The target is a DUF7507 domain-containing protein: MADSETITVVKDASIEIVKSATPSTYNAAGDAITYTFDVSNTGNVTLTDVTVSDPLSGLSAITPGPVTLAPGENQVFTATYTITQSDMDAGQVDNTATATGNDPDDVEVSDTDSETITVVKDASIEIVKSATPSTYNAAGDVITCTPSM

The starting design is a 70-residue helical minibinder: SRYRRELEELLREAEAFFRERERGMSPSFRALIERIIAFMRKALATAEGNNPARLIQKVRKYVRIVERVQ

Predicted complex (target, then binder):
């Protein structure tokens, strides 16, 4: 009798993160930046306790909290950040986020992604805004514009 | 622009991969790939307005995700 377990599913626990910022530029302390973290389960097993960490000082809490991702499922996490004078002086903000999750054997998998946003000296009138027809980009998707506060 | 052409090539690559492999994909991976392709189409629509080099970087990461799905 052949071993009844010869049909073995090869476990592939895999997680991927894509980090984005909206807007990707800033021109004053107090400017608001929205970071998004698109986390996908690219493996063939369920991932539990999927979270994102990002060590950027002053970043808001990243929401949602821990989630479960089935194979092929994604979750977009978000956080906000307010530009400081130090960021103006530095000219850019670089930061790297880490997505983690656990496979069914409680083994952790992870991935990282980085994003850079940059200062613009004359940013109050962006070419896109002045050259673009009044087409609303698909609001509420990837592009989130934070009104001036 | 150079960025628009690169996005068009990346989109074509992802769509070709999907078309070639679609019959063998689980429903969940099909949905993941379709979502990524939709993101890439949206990126192409906005490529000429904002920091397109950054957008290309994110699109390239998505293409690598598509290619990992066997």
């Amino acid at each position: 009798m052949a071993d009844s377990e010869t049909i073995t599913v090869v476990k592939d626990a895999s997680i991927e993160i894509v980090k984005s910022a909206t807007p990707s530029t800033y021109n004053a302390a107090g400017d608001a930046i929205t970071y998004t973290f698109d986390v996908s389960n690219t493996g063939n097993v369920t991932l539990t306790d999927v979270t994102v960490s990002d060590p950027l000082s002053g970043l808001s809490a990243i929401t949602p909290g821990p989630v479960t991702l089935a194979p092929g499922e994604n979750q977009v996490f978000t956080a906000t950040y307010t530009i400081t004078q130090s960021d103006m002086d530095a000219g850019q903000v670089d930061n790297t986020a880490t997505a983690t999750g656990n496979d069914p054997d409680d083994v952790e998998v992870s991935d990282t992604d980085s994003e850079t946003i940059t200062v613009v000296k004359d940013a109050s009138i962006e070419i896109v805004k002045s050259a673009t027809p009044s087409t609303y980009n698909a609001a509420g998707d990837v592009i989130t514009c934070t009104p001036s506060m | 622009s150079r960025y628009r052409r690169e996005l068009e090539e990346l989109l074509r690559e992802a769509e070709a991969f999907f078309r070639e492999r679609e019959r063998g994909m689980s429903p969940s991976f099909r949905a993941l790939i379709e979502r990524i392709i939709a993101f890439m189409r949206k990126a192409l629509a906005t490529a000429e307005g904002n920091n397109p080099a950054r957008l290309i970087q994110k699109v390239r990461k998505y293409v690598r995700i598509v290619e990992r799905v066997q």

The site is a face of β-strands and nearby loops. Binder helix 3 lies across target Val18 and the acidic Glu16, Asp38, Asp111, Asp113 and Glu115, while helix 2 meets Thr42 and the stretch from Pro71 to Asn74. All structures and outcomes here are computed predictions, unverified by experiment. Mutations are always in the binder, and each trial is compared with the parent, the best design so far.

Trial 1 changes Tyr62 to Leu and Ile65 to Tyr, both in helix 3. Tyr62 rests on target Val18 and hydrogen-bonds to Asp38, while Ile65 sits against Glu16 and Thr42. The pair is a large predicted loss for binding, with no reliable pose. Leucine lacks the hydroxyl for Asp38, and tyrosine may be too bulky at 65.

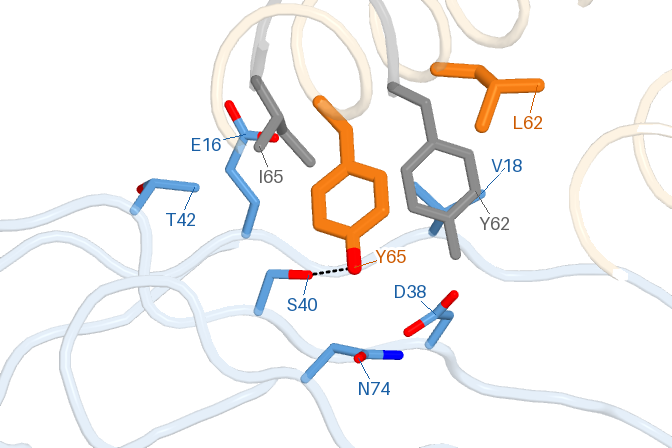
Tyr62 to Leu and Ile65 to Tyr, with old side chains gray, new ones orange, and target residues, including Val18, Asp38 and Thr42, blue. Throughout, dashed lines are the polar contacts of just the one model drawn; only those that persist from model to model count as bonds in the text.

Trial 2 takes Phe29 to Leu in helix 2 and Asn51 to His in a loop. Phe29 covers target Thr42, Gly43, Pro71 and Gly72, and Asn51 grazes Ser24. The computed verdict is destabilizing for binding. The variant cannot be placed with confidence, so the cause stays open.

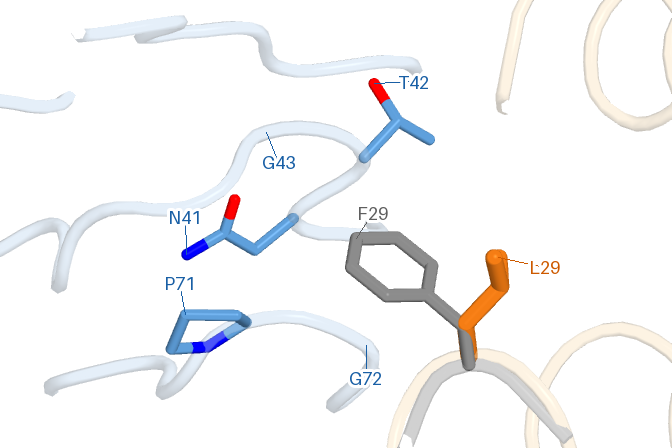
Phe29 to Leu, overlaid on the parent's pose, near target Thr42, Pro71 and Gly72.

Trial 3 combines Phe29 to Tyr, at that same patch, with Arg68 to Gln in helix 3. Arg68 hydrogen-bonds to target Ser14 and forms a salt bridge with Glu16. Carrying both, the modelled complex appears far less stable than the parent, and its geometry is uncertain. Either the added hydroxyl or the lost charge could be responsible.

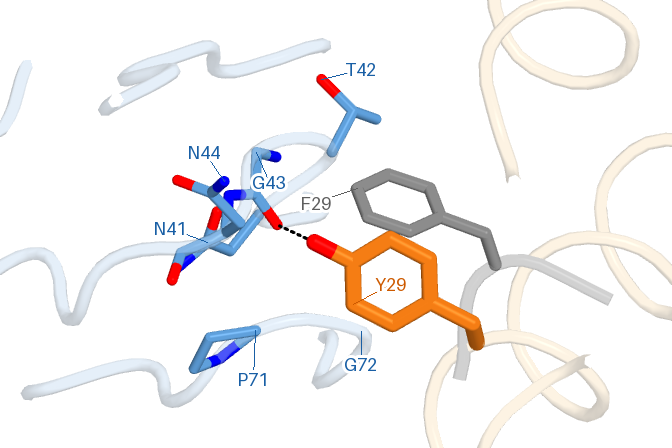
Phe29 to Tyr beside target Thr42, Gly43, Pro71 and Gly72.

Trial 4 makes Thr46 to Ile and Lys58 to Leu. Loop residue Thr46 has no lasting target contact. Lys58, in helix 3, lies on target Val18, pairs with Asp113 and Glu115, and hydrogen-bonds to the backbone of Lys19 and Ser114. Predicted binding takes a large loss, and no clear pose emerges. The likely cost is the lysine's charged tip, whose polar bonds leucine cannot make.

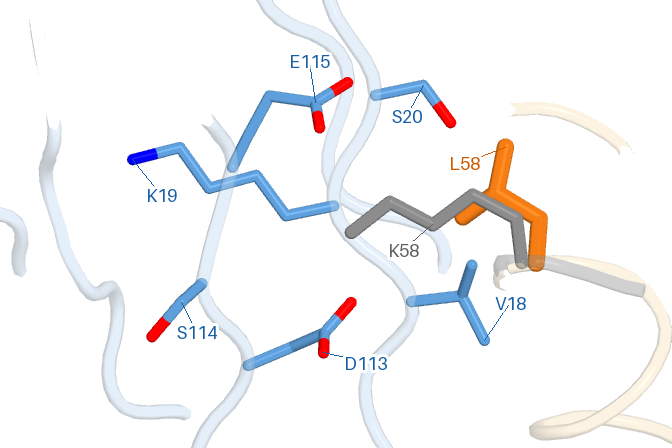
Lys58 to Leu, overlaid on the parent's pose, near target Val18, Asp113 and Glu115.

Trial 5 pairs Phe29 to Gln with Arg54 to Ile, replacing the ring over target Pro71 and a helix 3 salt bridge to Glu115. The change is computed to be destabilizing, with no dependable pose. Isoleucine would leave Glu115 without one of its polar partners, though Gln29 may also contribute.

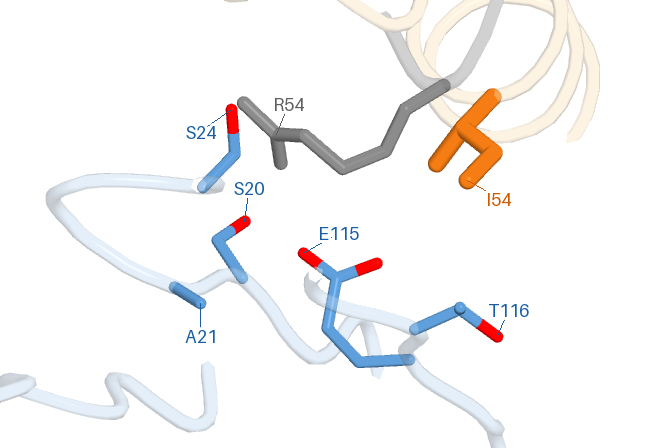
Arg54 to Ile near target Glu115 and Thr116.

Trial 6 changes Met25 to Leu, in a loop without steady target contact, and Arg54 to Gln, again replacing the bridge to target Glu115. The modelled complex appears far more stable than the parent, and both mutations carry forward. Gln54 hydrogen-bonds to Glu115 and the backbone of Thr116, suggesting that a shorter, neutral amide fits this strand well. Leu25 makes no steady contact, but an indirect contribution is possible.

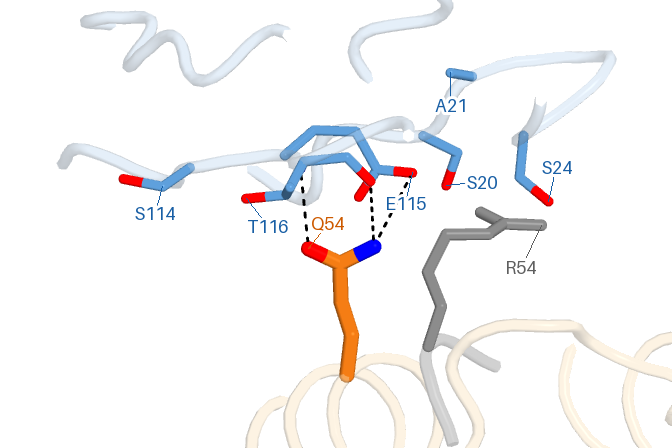
Arg54 to Gln near target Ser114, Glu115 and Thr116.

Trial 7 takes Gln54 to Asp and Arg68 to His. Gln54 holds target Glu115 and Thr116, and Arg68 holds Ser14 and Glu16. This is a large predicted loss for binding. Asp54 puts a negative charge beside Glu115, probably repelling it, and His68 loses steady contact with the target.

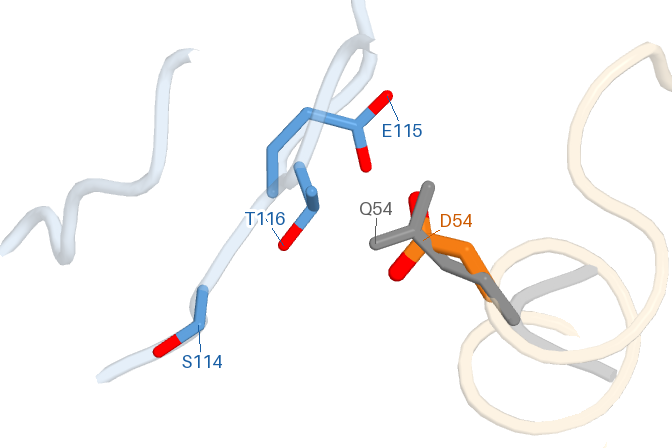
Gln54 to Asp beside target Ser114, Glu115 and Thr116.

Trial 8 makes Gln54 to Glu and Lys58 to His, altering both partners of target Glu115. The predicted verdict is strongly destabilizing, and the pose is unresolved. Adding an acid while trading lysine for a mostly neutral histidine probably suits this acidic strand poorly.

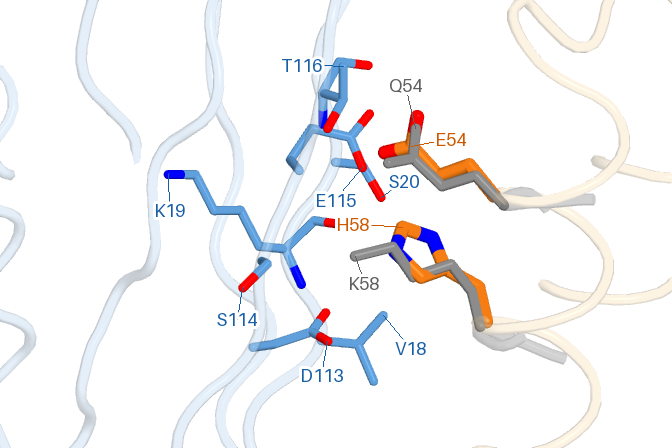
Gln54 to Glu and Lys58 to His, overlaid on the parent's pose, near target Asp113, Glu115 and Thr116.

Trial 9 changes Phe18 to Tyr and Phe29 to Ala. Phe18, in helix 1, has no steady target contact, while Phe29 leans on target Thr42, Pro71 and Gly72. With these, the modelled complex appears far more stable, and it becomes the parent. Tyr18 stays out of the interface and Ala29 only brushes Gly72, but the binder shifts. Its Lys61 gains contacts with target Glu16 and Val18, and its Leu32 meets Asn74, although its Ser28 loses a bond to the Pro71 backbone. Removing the ring may let the helices settle better, though Tyr18 could also play a part.

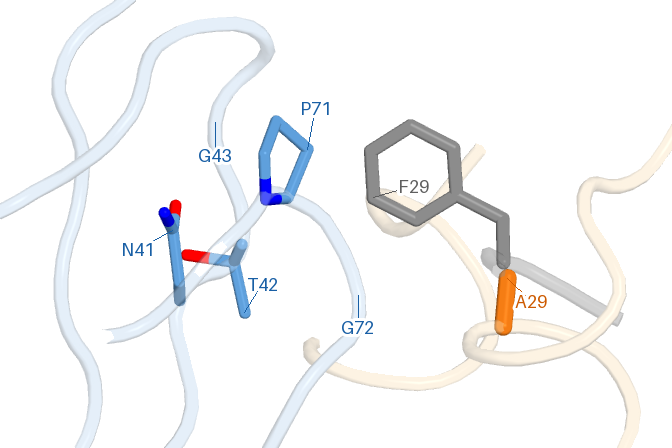
Phe29 to Ala near target Thr42, Pro71 and Gly72.

Trial 10 brings Leu32 to Asn in helix 2 and Arg64 to Asn in helix 3. Leu32 touches target Asn74, and Arg64 forms a salt bridge with Glu16. The pair is a predicted gain for binding, and both are kept. Asn32 still touches Asn74 and adds hydrogen bonds to Ser40 and the Gly72 backbone, while Asn64 hydrogen-bonds to Glu16. Binder Arg35 also gains a salt bridge to target Asp38. Small amides seem to match this polar surface.

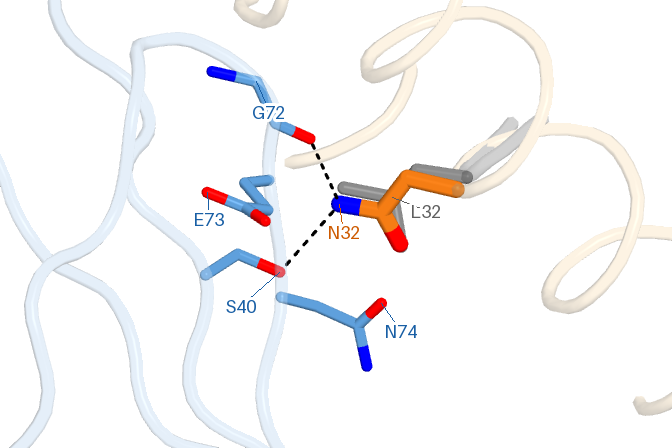
Leu32 to Asn among target Ser40, Gly72, Glu73 and Asn74.

Trial 11 makes Asn50 to Glu and Tyr62 to Arg. Loop residue Asn50 touches target Thr25 and hydrogen-bonds to Thr118, and Tyr62 spans Val18 and Asp38. The change comes out as destabilizing for predicted binding. Glu50 keeps only Thr25 and Arg62 only Val18, so the lost hydrogen bonds are a plausible cause. Despite its charge, the arginine forms no bridge to Asp38.

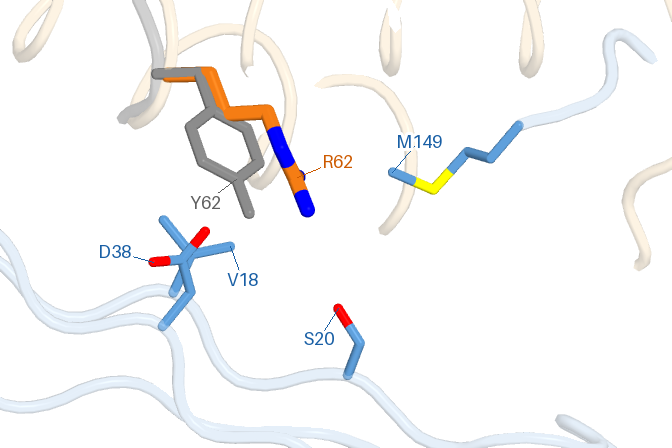
Tyr62 to Arg near target Val18 and Asp38.

Trial 12 takes Gln57 to Ile and Val69 to His. Gln57, in helix 3, hydrogen-bonds to target Asp113, and Val69, just past that helix, nestles against Thr42 and Gly72. The modelled complex appears less stable than the parent. Ile57 loses steady contact, His69 only skims the surface, and binder Asn32 gives up its bond to Gly72. These losses apparently outweigh a new hydrogen bond from binder Arg68 to Thr42.

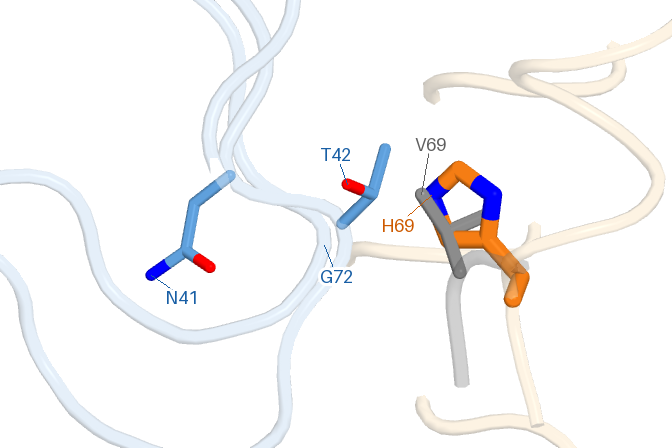
Val69 to His beside target Asn41, Thr42 and Gly72.

Trial 13 combines Ala29 to Gln with Lys61 to Gly. Ala29 hardly reaches target Gly72. Lys61, in helix 3, lies against target Val18 and Asp113, pairs with Glu16 and Asp111, and hydrogen-bonds to the backbone of Ile17 and Thr112. The result is a large predicted loss for binding, without a trustworthy pose. Glycine removes the side chain behind that network and may also loosen the helix.

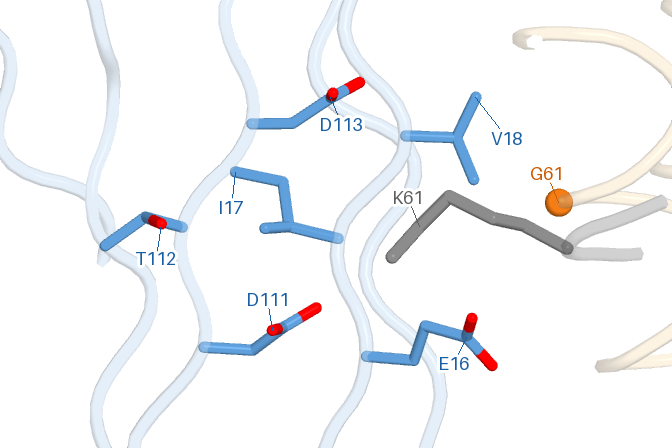
Lys61 to Gly near target Glu16, Val18, Asp111 and Asp113.

Trial 14 changes Asn32 to Gln and Lys61 to Asp. Asn32 bonds to target Ser40 and Gly72, and Lys61 bridges Glu16 and Asp111. The computed verdict is strongly destabilizing, and the binder finds no definite position. Aspartate would probably be repelled by those acids, and the longer amide at 32 may overshoot its partners.

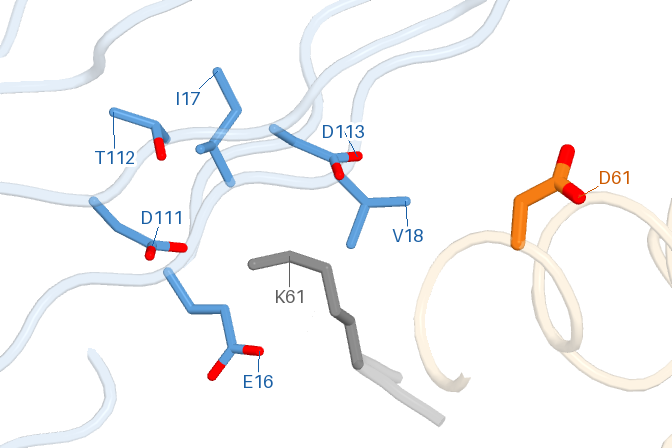
Lys61 to Asp, overlaid on the parent's pose, near target Glu16, Asp111 and Asp113.

Trial 15 makes Ala47 to His, in a loop with no steady target contact, and Arg68 to Lys. In this parent, Arg68 pairs with target Asp12, hydrogen-bonds to Ser14 and touches Thr42. The modelled complex appears about as stable as the parent, which is retained. His47 stays uninvolved, Lys68 keeps only Thr42, and binder Asn50 gains a hydrogen bond to target Ser24. Arg68's polar contacts may be worth little, or the new bond may offset their loss.

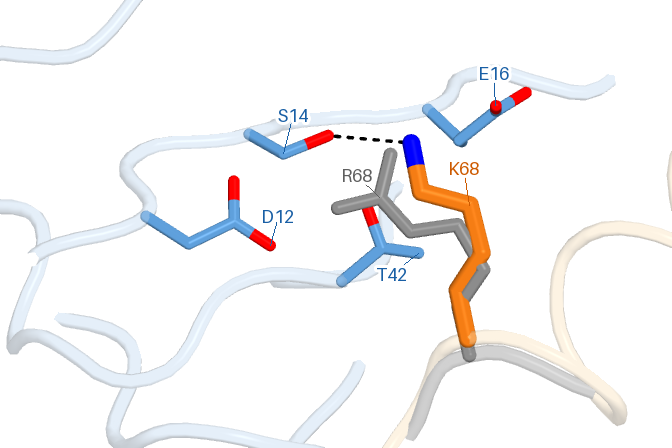
Arg68 to Lys near target Asp12, Ser14, Glu16 and Thr42.

Trial 16 returns Asn32 to Leu and takes Lys61 to His, replacing the amide at target Ser40 and the charge between Glu16 and Asp111. Together they are a large loss for predicted binding and give no convincing pose. Leu32 was tolerated in earlier parents, which casts more suspicion on the short, mostly uncharged histidine.

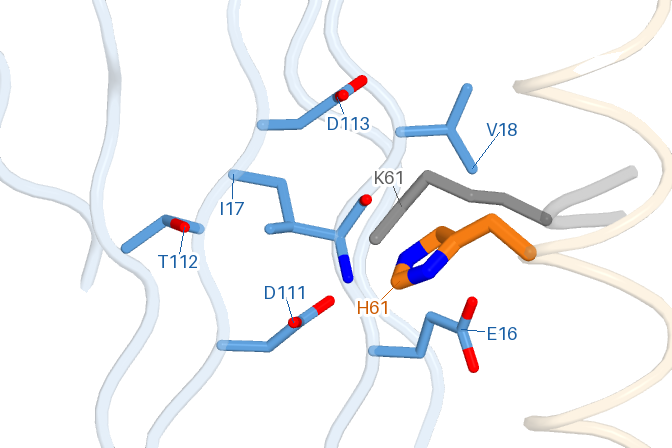
Lys61 to His, overlaid on the parent's pose, near target Glu16, Asp111 and Asp113.

Trial 17 pairs Gln54 to Met with Ile65 to Asn. Gln54 bonds to target Glu115 and Thr116, while Ile65 rests on Glu16, Ser40 and Thr42. The change is predicted to be strongly destabilizing, and the placement is uncertain. Methionine cannot replace the amide's hydrogen bonds and asparagine offers less nonpolar surface, so either could explain it.

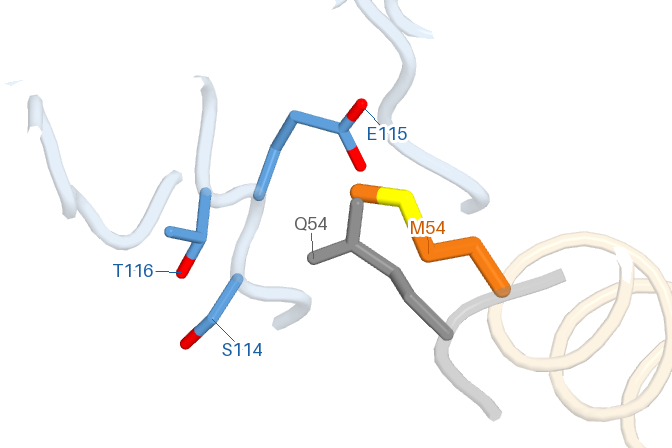
Gln54 to Met, overlaid on the parent's pose, near target Ser114, Glu115 and Thr116.

The best design overall comes from trial 10 and is predicted to bind far better than the start. It carries Phe18 to Tyr, Met25 to Leu, Phe29 to Ala, Leu32 to Asn, Arg54 to Gln and Arg64 to Asn.

Its sequence is: SRYRRELEELLREAEAFYRERERGLSPSARANIERIIAFMRKALATAEGNNPAQLIQKVRKYVNIVERVQ

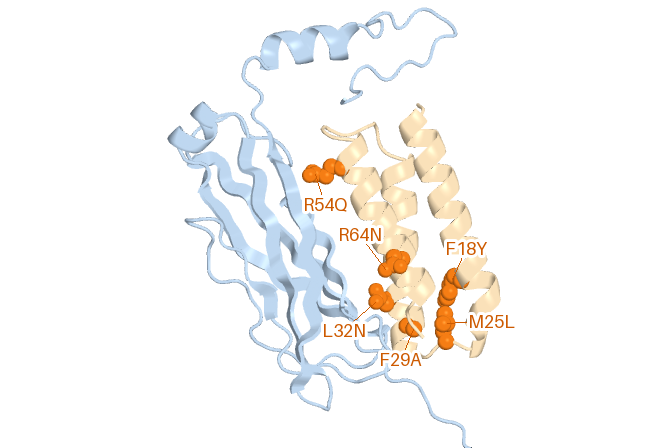
The final complex, with the target pale blue, the binder pale orange, and side chains that differ from the start as orange spheres.

Because the mutations came in pairs, preferences at single positions are inferences. The predictions favor a binder anchored by helix 3, with lysines at 58 and 61 that lie over target Val18 and reach both acidic side chains and strand backbone. They also favor keeping Tyr62 for target Val18 and Asp38, and the branched, nonpolar Ile65 and Val69 against Thr42.

Around that core, the favored side chains are neutral hydrogen-bonders: Gln54 for target Glu115 and Thr116, Gln57 for Asp113, Asn64 for Glu16, Asn50 for Thr118, and Asn32 for Ser40 and Gly72. The best design also has a small alanine at 29 and Arg35 beside target Asp38, while position 68 appears to accept arginine or lysine. The predictions argue against acids at 54 or 61, against replacing either anchoring lysine, and against nonpolar side chains where an amide already has hydrogen-bond partners.